The starting design was an antibody Fv modeled against an HP domain-containing protein from a teleost fish.

Target: MTPLSPFLQVYPYEALIVTTRGRNRLPKDVDRARLERHLSPEEFYQVFGMTMTEFDRLALWKRNELKKQARLF

Starting design: VH: EVQLQQSGAELVRPGASVKLSCKASGYTFTEHNMHWVKQTPVHGLEWIGAILLRYGIIVYNQKFKGKATLTADISSTTAYMELRSLTSEDSAVYFCISESDSLSEDYWGQGTTLTVSS VL: DIVMTQSPSSLAVSAGEKVTLSCKSSQSVLHPTNNVNYLAWYQQKPGLSPTLLIYWASNRYSGVPDRFTGSGSGTDFTLTITSVQAEDLAVYYCKQDDQGVTFGGGTKLEIK

Computed backbone of the complex, before any changes:
């Protein structure tokens, strides 16, 4: 039996953004390598203009550029 | 059919700037990414950067930051690359490339030969 | 930056022979979410622009003869031409485009 993956805590976009100098104080339970995963599906679409499924089909460098533009890198 | 028509060969002096163009047709210009690549016998193919037109993002290879400036004019479906402070190291064939995000197809322009000499 | 290393740098073979060209990346180019290798092969005939042969490591682009076969995963990739023809005279490049875009140095194939 495969255990269920833990759900990530959902946070509003404003709680997840990272400043250029790294001064943003992120919630303690976020995955810093995958900040975008903490968005609700609705807010993910508003931020990136696509679903998470569509986003995951992009090459890594393109995904990273979109995350940087959104301050979630 | 997709076509990328690049501007003609350029002969320029060191220190000058040049602006190369790439006219696209046969597809919706803003639905593809436009890349630029440099080719020399010594270094082969080198990626310069891209405009991700769908997303409004310009990305440069770090090696070419400060050397190349990428722009596009959506109304004329034309991409441009400006190269500044030219030296003999900039002599090359330059290609523009239209790429879909799926990476299952791309289309290359015919290339523009740039010669920088005294 | 991912470095792409191609070998050999050049070779000459007789028509009808099988050739195997190597491309190695300094880091995996296997995409972690969709399990796709973002690795392409290009053919550049003399005086012409490169043309796409293989995408996603092993998919032949439309119109490419089935004698061209791409294989490999992660860091080690191979282009095989099972019966080389005179028209295959070209330089062959690999490219990764998962982490930035980088090309290999090319392999020049000549036909004796």
């Amino acid at each position: 039996m495969t255990p269920l993956s833990p759900f990530l805590q959902v946070y509003p976009y404003e709680a997840l953004i990272v400043t250029t100098r790294g001064r943003n104080r992120l919630p303690k339970d976020v995955d810093r390598a995958r900040l975008e995963r903490h968005l609700s599906p609705e807010e993910f679409y508003q931020v990136f203009g696509m679903t998470m499924t569509e986003f995951d089909r992009l090459a890594l460098w393109k995904r990273n550029e979109l995350k940087k533009q959104a301050r979630l890198f | 059919e997709v076509q990328l028509q690049q501007s003609g060969a350029e002969l320029v002096r060191p220190g000058a700037s040049v602006k190369l163009s790439c006219k696209a047709s046969g597809y919706t210009f803003t639905e593809h990414n436009m890349h630029w690549v440099k080719q020399t016998p010594v270094h082969g193919l080198e990626w310069i950067g891209a405009i991700l037109l769908r997303y409004g993002i310009i990305v440069y290879n770090q090696k070419f930051k400060g050397k190349a400036t990428l722009t596009a004019d959506i109304s004329s479906t034309t991409a441009y690359m400006e190269l500044r402070s030219l030296t003999s190291e900039d002599s090359a064939v330059y290609f523009c490339i239209s790429e879909s995000d799926s990476l299952s197809e791309d289309y290359w322009g015919q290339g523009t030969t740039l010669t920088v000499s005294s | 930056d991912i470095v792409m290393t191609q070998s050999p740098s050049s070779l000459a073979v007789s028509a009808g022979e099988k050739v195997t060209l190597s491309c190695k990346s300094s880091q995996s180019v296997l995409h972690p979410t969709n399990n796709v290798n973002y690795l392409a092969w290009y053919q550049q005939k003399p005086g012409l622009s490169p043309t796409l042969l293989i995408y996603w490591a092993s998919n032949r682009y439309s119109g490419v003869p089935d004698r061209f076969t791409g294989s490999g995963s992660g860091t080690d990739f191979t282009l095989t031409i099972t019966s080389v023809q005179a028209e295959d005279l070209a330089v062959y490049y690999c490219k990764q485009d998962d982490q930035g875009v980088t090309f290999g140095g090319g392999t020049k194939l000549e036909i004796k």

With each chain numbered sequentially, the Fv sat around target W61, which packed against heavy-chain H35, L52 and V59 and light-chain V101. Heavy-chain E99 and D101 formed salt bridges with target K62, while the CDR-H2 loop covered target M50, E65, L66 and Q69. The light chain met target R57 to W61, largely through backbone hydrogen bonds, and also reached R63.

All structures and effects on binding here were computed, and none was tested experimentally. Each candidate was compared with its parent, the best design up to that point.

## Candidate 1: CDR-L3

Given light-chain D98N, the model expected improved binding. Asparagine kept aspartate's hydrogen bonds to the backbone of target L60 and W61 and added packing on L60, perhaps because a neutral side chain sits more easily beside leucine. Nearby, light-chain T33 replaced H31 as the partner of target R63. This candidate became the parent.

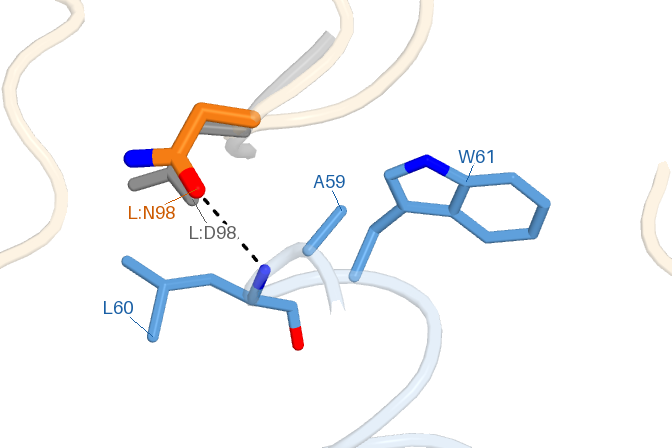
Light-chain D98N beside target A59, L60 and W61, with the old side chain gray, the new one orange and the target blue. These views use one predicted model apiece and draw its polar contacts as dashes; only those that persist from model to model count as bonds in the text.

## Candidate 2: CDR-H2, L1 and L3

Heavy-chain Y55G with light-chain Y38S and N98R greatly weakened the predicted association, and the model could not place the Fv reliably. Heavy-chain Y55 had packed on target L66, and light-chain Y38 on target A59. Losing both rings could have been costly, as could bringing arginine near target R63, but the causes could not be separated.

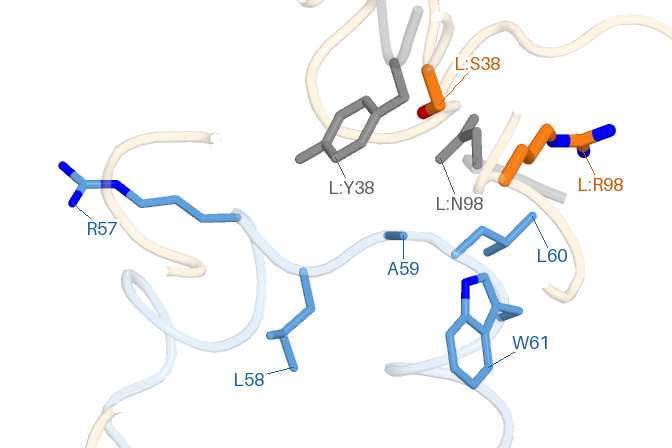
Light-chain N98R and Y38S with target R57 to W61.

## Candidate 3: CDR-H2, L1 and L3

Heavy-chain Y55F with light-chain H31N and N98Y came out ahead of the parent in the prediction. Heavy-chain F55 lacked the hydroxyl that had bonded to the backbone of target F48, but packed on M50 as well as L66, a nonpolar patch suited to a plain ring. Light-chain N31 exchanged histidine's contacts with target L58 to L60 for hydrogen bonds to R63 and the D56 backbone. Light-chain Y98 lay over target A59 and L60 and preserved the backbone pairing. All three changes were carried forward, sharing the credit.

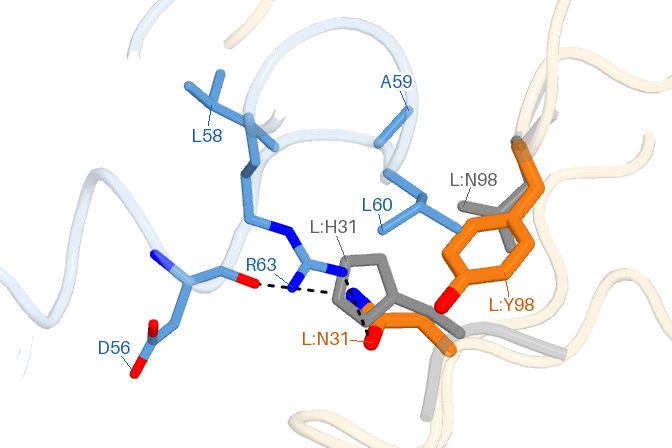
Light-chain N98Y and H31N with target D56, L58, A59, L60 and R63.

## Candidate 4: CDR-H2, H3 and L1

Predicted binding after heavy-chain F55E and D101G with light-chain V36I was weaker. Heavy-chain E55 lost the packing on target M50 and put a charge beside L66, while G101 gave up the salt bridge to target K62. Light-chain position 36 made no lasting contact in either form, but light-chain N31 lost its bond to target R63. The parent was retained.

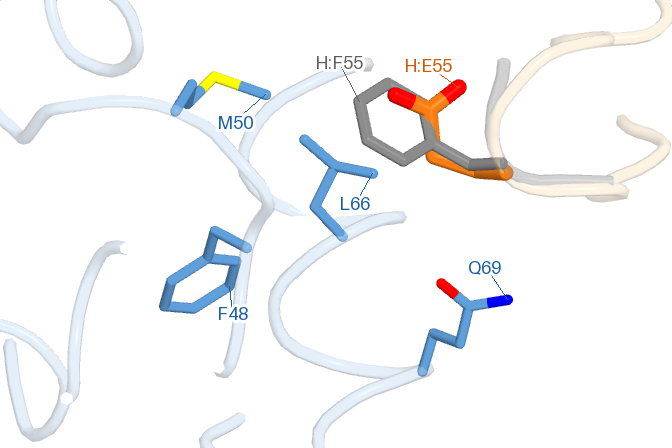
Heavy-chain F55E with target F48, M50, L66 and Q69.

## Candidate 5: CDR-H2 and L1

The variant with heavy-chain A50R and R54W and light-chain T33V looked like a far worse binder in the model, which found no dependable arrangement. Heavy-chain A50 had only grazed target W61, and arginine may have crowded that space. Tryptophan also removed the heavy-chain R54 side chain, which had bonded to the backbone of target G49, and valine removed a hydroxyl beside target D56.

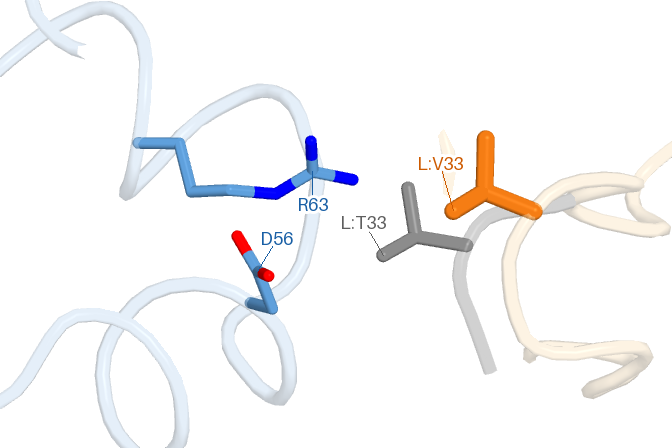
Light-chain T33V, laid onto the parent's pose, near target D56 and R63.

## Candidate 6: CDR-H3 and L1

The computed effect of heavy-chain D101G and S102T with light-chain Y38F was an improvement. Light-chain F38 lost its bond to the backbone of target R57 but still packed on L58 and A59, and light-chain T33 gained a bond to the backbone of target D56. Heavy-chain position 102 had no persistent contact before or after. Heavy-chain G101 again surrendered its salt bridge to target K62, so that bridge appeared dispensable, although the contacts did not clearly explain the gain. This candidate became the parent.

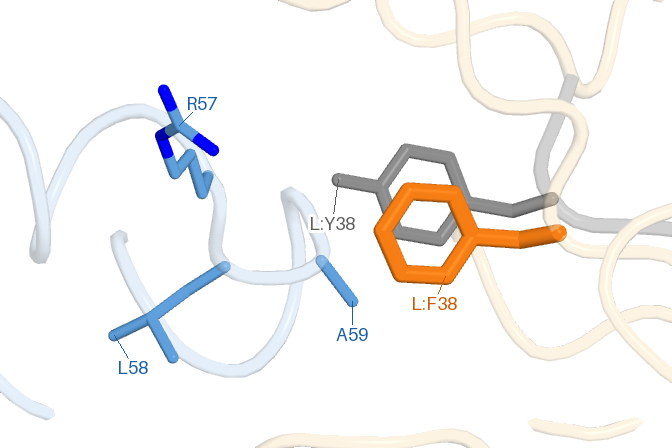
Light-chain Y38F with target R57, L58 and A59.

## Candidate 7: CDR-L1

With light-chain F38Q, the model expected diminished binding. Glutamine still touched target A59 but no longer packed on L58. New contacts from heavy-chain W47 to target W61 and from light-chain N31 to the target L58 backbone did not compensate. This isolated change suggested that the nonpolar patch preferred a broad ring to a flexible amide.

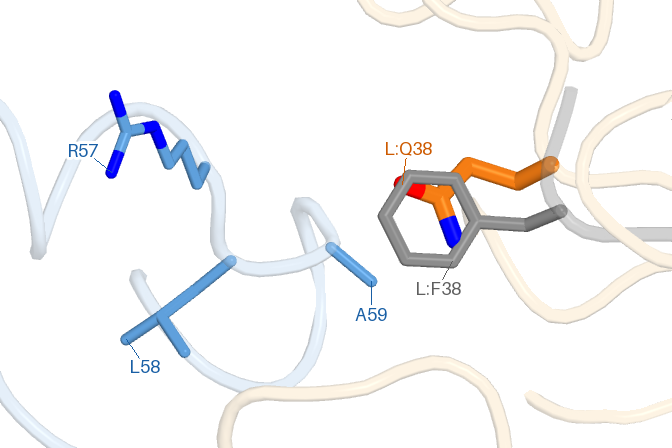
Light-chain F38Q with target R57, L58 and A59.

## Candidate 8: CDR-H2, L1 and L3

Heavy-chain I57K with light-chain T33I and Y98L sharply weakened the modeled association and left the pose uncertain. Lysine put a charge where isoleucine had packed on target E65, L66 and Q69. The light-chain changes removed hydroxyls near target D56 and R63, the latter a hydrogen-bond partner of Y98 in this parent. No single change could be blamed.

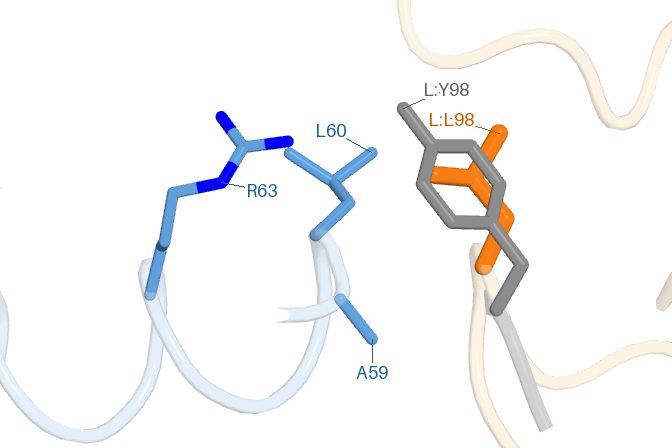
Light-chain Y98L with target A59, L60 and R63.

## Candidate 9: CDR-H3, L1 and L3

Heavy-chain G101D with light-chain T33N and Y98L was predicted to be about level with the parent, which was kept. Heavy-chain D101 restored the salt bridge to target K62, and light-chain N33 hydrogen-bonded to target D56. Light-chain L98 retained the backbone pairing and packing on target L60 but lost A59 and R63. Gains may have offset losses, and leucine was at least tolerated in this company.

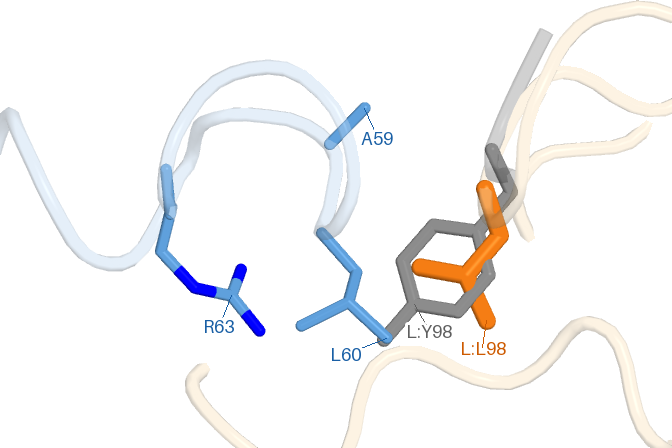
Light-chain Y98L with target A59, L60 and R63.

## Candidate 10: CDR-L3

Computed binding after light-chain Q99N was essentially the same. The shorter amide still packed on target L60, although light-chain Y98 slipped off target A59. Side-chain length seemed to matter little over this range, and glutamine stayed.

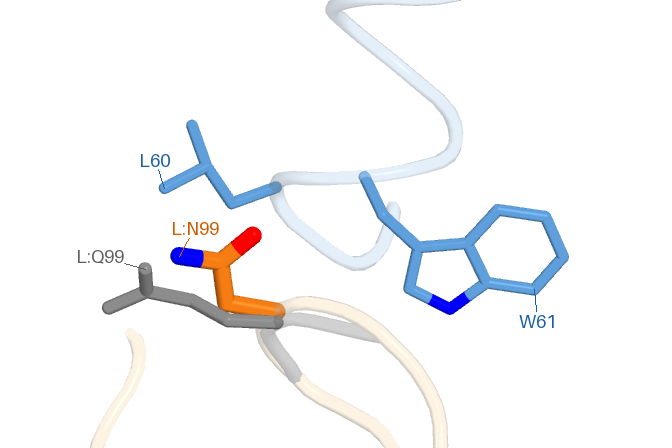
Light-chain Q99N with target L60 and W61.

## Candidate 11: CDR-L3

The light-chain D97K variant looked, by prediction, like a much poorer binder and had no reliable pose. Aspartate had bonded to target W61 through its own backbone, which lysine could also supply, so that contact did not explain the loss. A long, positive side chain may have disturbed the loop or been repelled by target K62 and R63.

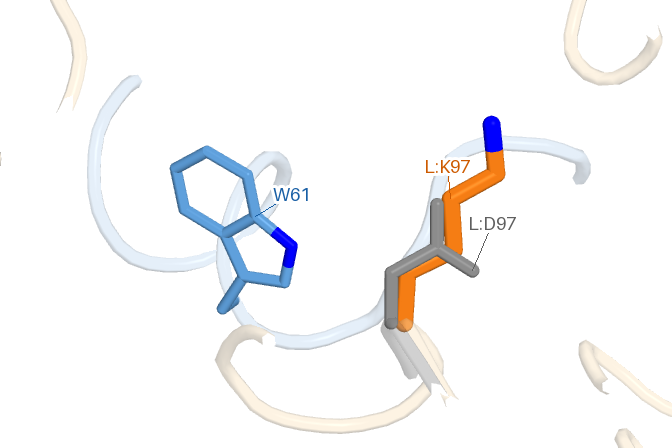
Light-chain D97K, laid onto the parent's pose, beside target W61.

## Candidate 12: CDR-H2, H3 and L1

The modeled effect of heavy-chain L52V and E99S with light-chain F38L was a large reduction, with no convincing placement of the Fv. These changes shortened a side chain against target W61, removed the remaining salt bridge to K62 and took the ring from L58 and A59. Any or all could have contributed.

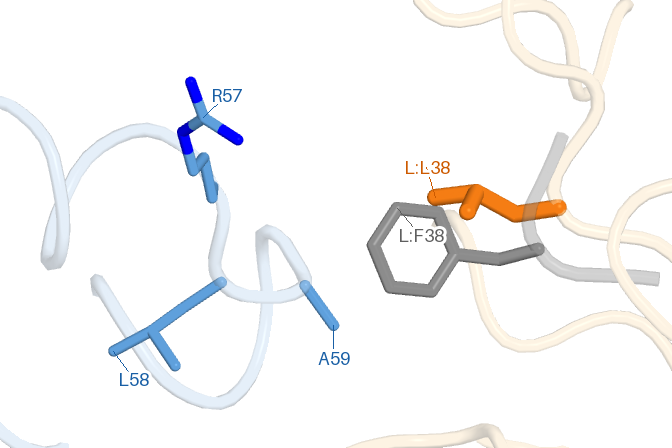
Light-chain F38L, laid onto the parent's pose, with target R57, L58 and A59.

## Candidate 13: CDR-H2

Given heavy-chain I57L, the model expected roughly unaltered binding. Leucine packed on target E65 and Q69 but lost L66, and light-chain Q99 lost touch with target L60. This stretch of helix apparently accepted either aliphatic shape, and isoleucine was retained.

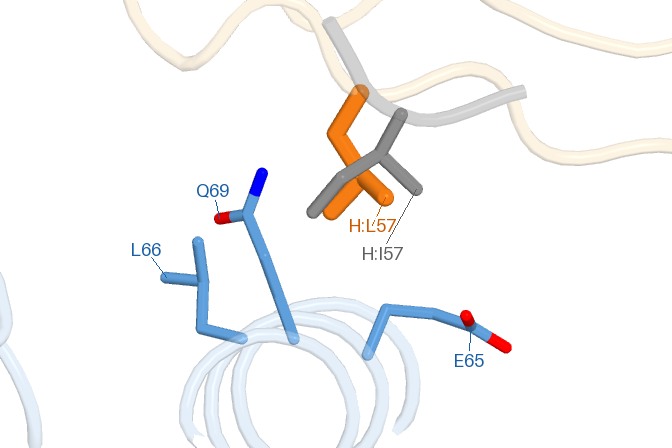
Heavy-chain I57L with target E65, L66 and Q69.

## Candidate 14: CDR-H2, L1 and L3

Heavy-chain A50T with light-chain T33S and D97A weakened the predicted association. Heavy-chain T50 packed on target W61, and light-chain A97 kept its backbone bond to that residue. However, light-chain S33 lost the bond to the target D56 backbone, and light-chain Y98 lost target A59 and R63. A looser light-chain fit may have outweighed the added packing.

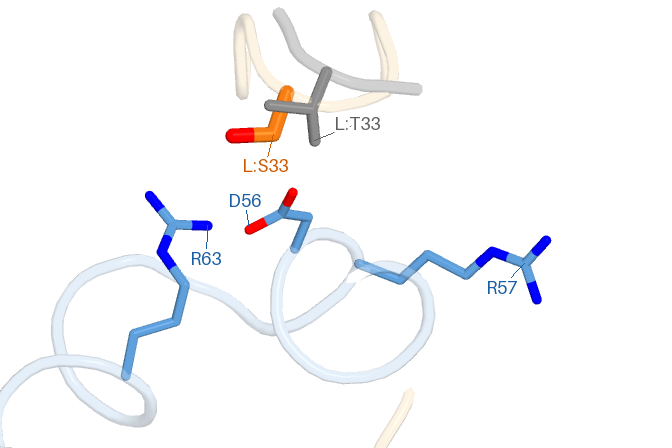
Light-chain T33S with target D56, R57 and R63.

## Candidate 15: CDR-H2 and L1

Heavy-chain F55Y and V59Y with light-chain N31K fell far behind the parent in the prediction and yielded no trustworthy pose. Earlier designs had accommodated heavy-chain Y55, which cast suspicion on the other changes. Tyrosine may have been too large where heavy-chain V59 met target W61 and E65, and lysine placed a like charge where light-chain N31 had bonded to target R63.

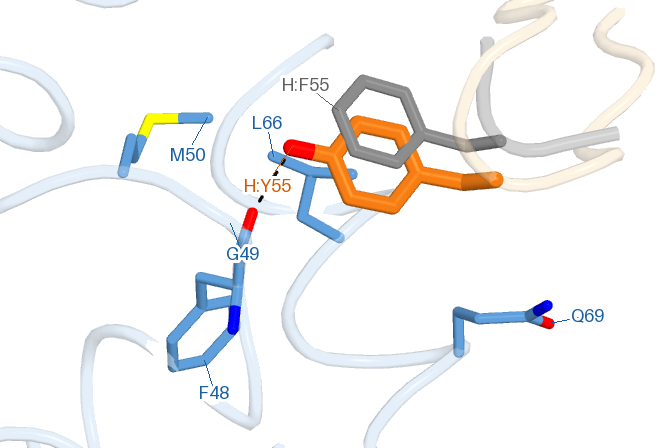
Heavy-chain F55Y with target F48, G49, M50, L66 and Q69.

## Candidate 16: CDR-L1 and L3

Predicted binding after light-chain T33V, F38L and V101L was much weaker. In the light chain, V33 lost the bond to the target D56 backbone, and L38, like glutamine before it, reached target A59 but not L58. Light-chain L101 still packed on target W61. The losses fitted a preference for a polar residue at 33 and a ring at 38, without isolating either.

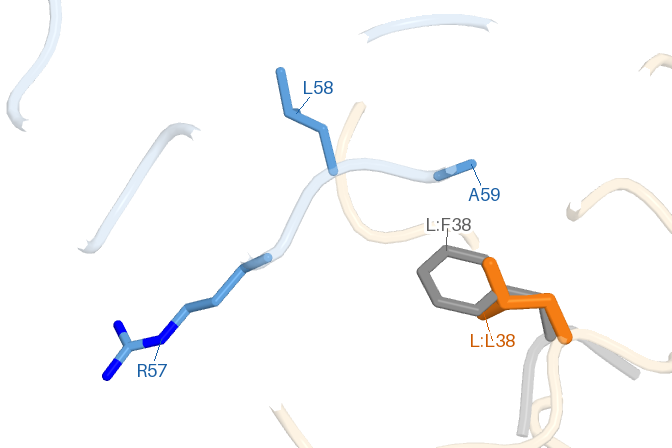
Light-chain F38L with target R57, L58 and A59.

## Candidate 17: CDR-H2 and L1

The variant with heavy-chain R54H and F55T and light-chain N34E was modeled as a far worse binder. Heavy-chain H54 lost the bond to the backbone of target G49, while T55 kept its backbone bond to target Q69 but left M50 and L66 uncovered. Light-chain E34 brought negative charge close to target D56, and repulsion may explain why light-chain N31 and T33 lost hydrogen bonds too.

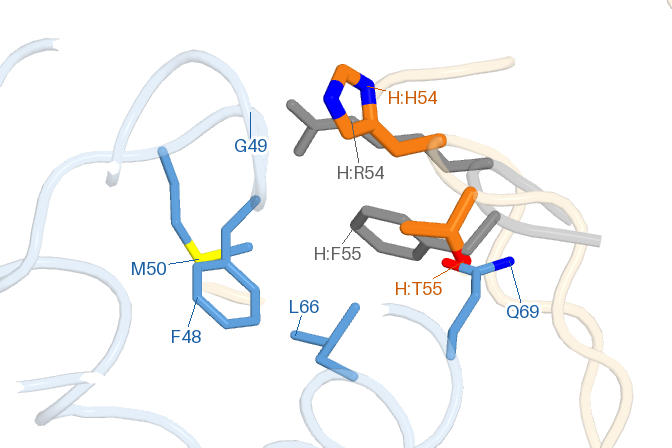
Heavy-chain F55T and R54H with target F48, G49, M50, L66 and Q69.

## The resulting design

Candidate 6 was the best overall, carrying heavy-chain Y55F, D101G and S102T and light-chain H31N, Y38F and D98Y. Its predicted binding was far better than that of the starting design, with moderate confidence in the interface.

Final design: VH: EVQLQQSGAELVRPGASVKLSCKASGYTFTEHNMHWVKQTPVHGLEWIGAILLRFGIIVYNQKFKGKATLTADISSTTAYMELRSLTSEDSAVYFCISESGTLSEDYWGQGTTLTVSS VL: DIVMTQSPSSLAVSAGEKVTLSCKSSQSVLNPTNNVNFLAWYQQKPGLSPTLLIYWASNRYSGVPDRFTGSGSGTDFTLTITSVQAEDLAVYYCKQDYQGVTFGGGTKLEIK

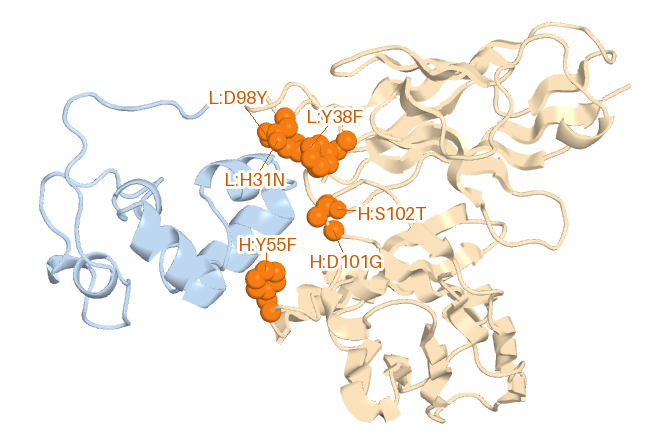
The final complex, with the target pale blue, the binder pale orange and side chains that differ from the start as orange spheres.

## What the target favored

The predictions favored enclosing target W61 with heavy-chain H35, L52 and V59 and light-chain V101, supported by backbone hydrogen bonds from light-chain 97 and 98. They favored rings on the flanking nonpolar patches: phenylalanine at heavy-chain 55 over target M50 and L66, phenylalanine at light-chain 38 over target L58 and A59, and tyrosine at light-chain 98 over target L60, where leucine was also tolerated in one combination. Heavy-chain 57 accepted isoleucine or leucine.

Small, neutral polar residues at light-chain 31, 33 and 34 suited the edge formed by target D56, R57 and R63. The best design also kept heavy-chain R54 against the target G49 backbone and E99 against target K62, while the bridge from heavy-chain 101 was optional.

The clearest changes to avoid were lysine at light-chain 97 and glutamine at light-chain 38, each examined alone. Combined changes argued more tentatively against much larger residues around target W61, positive charge near R63, negative charge near D56 and loss of the ring at heavy-chain 55.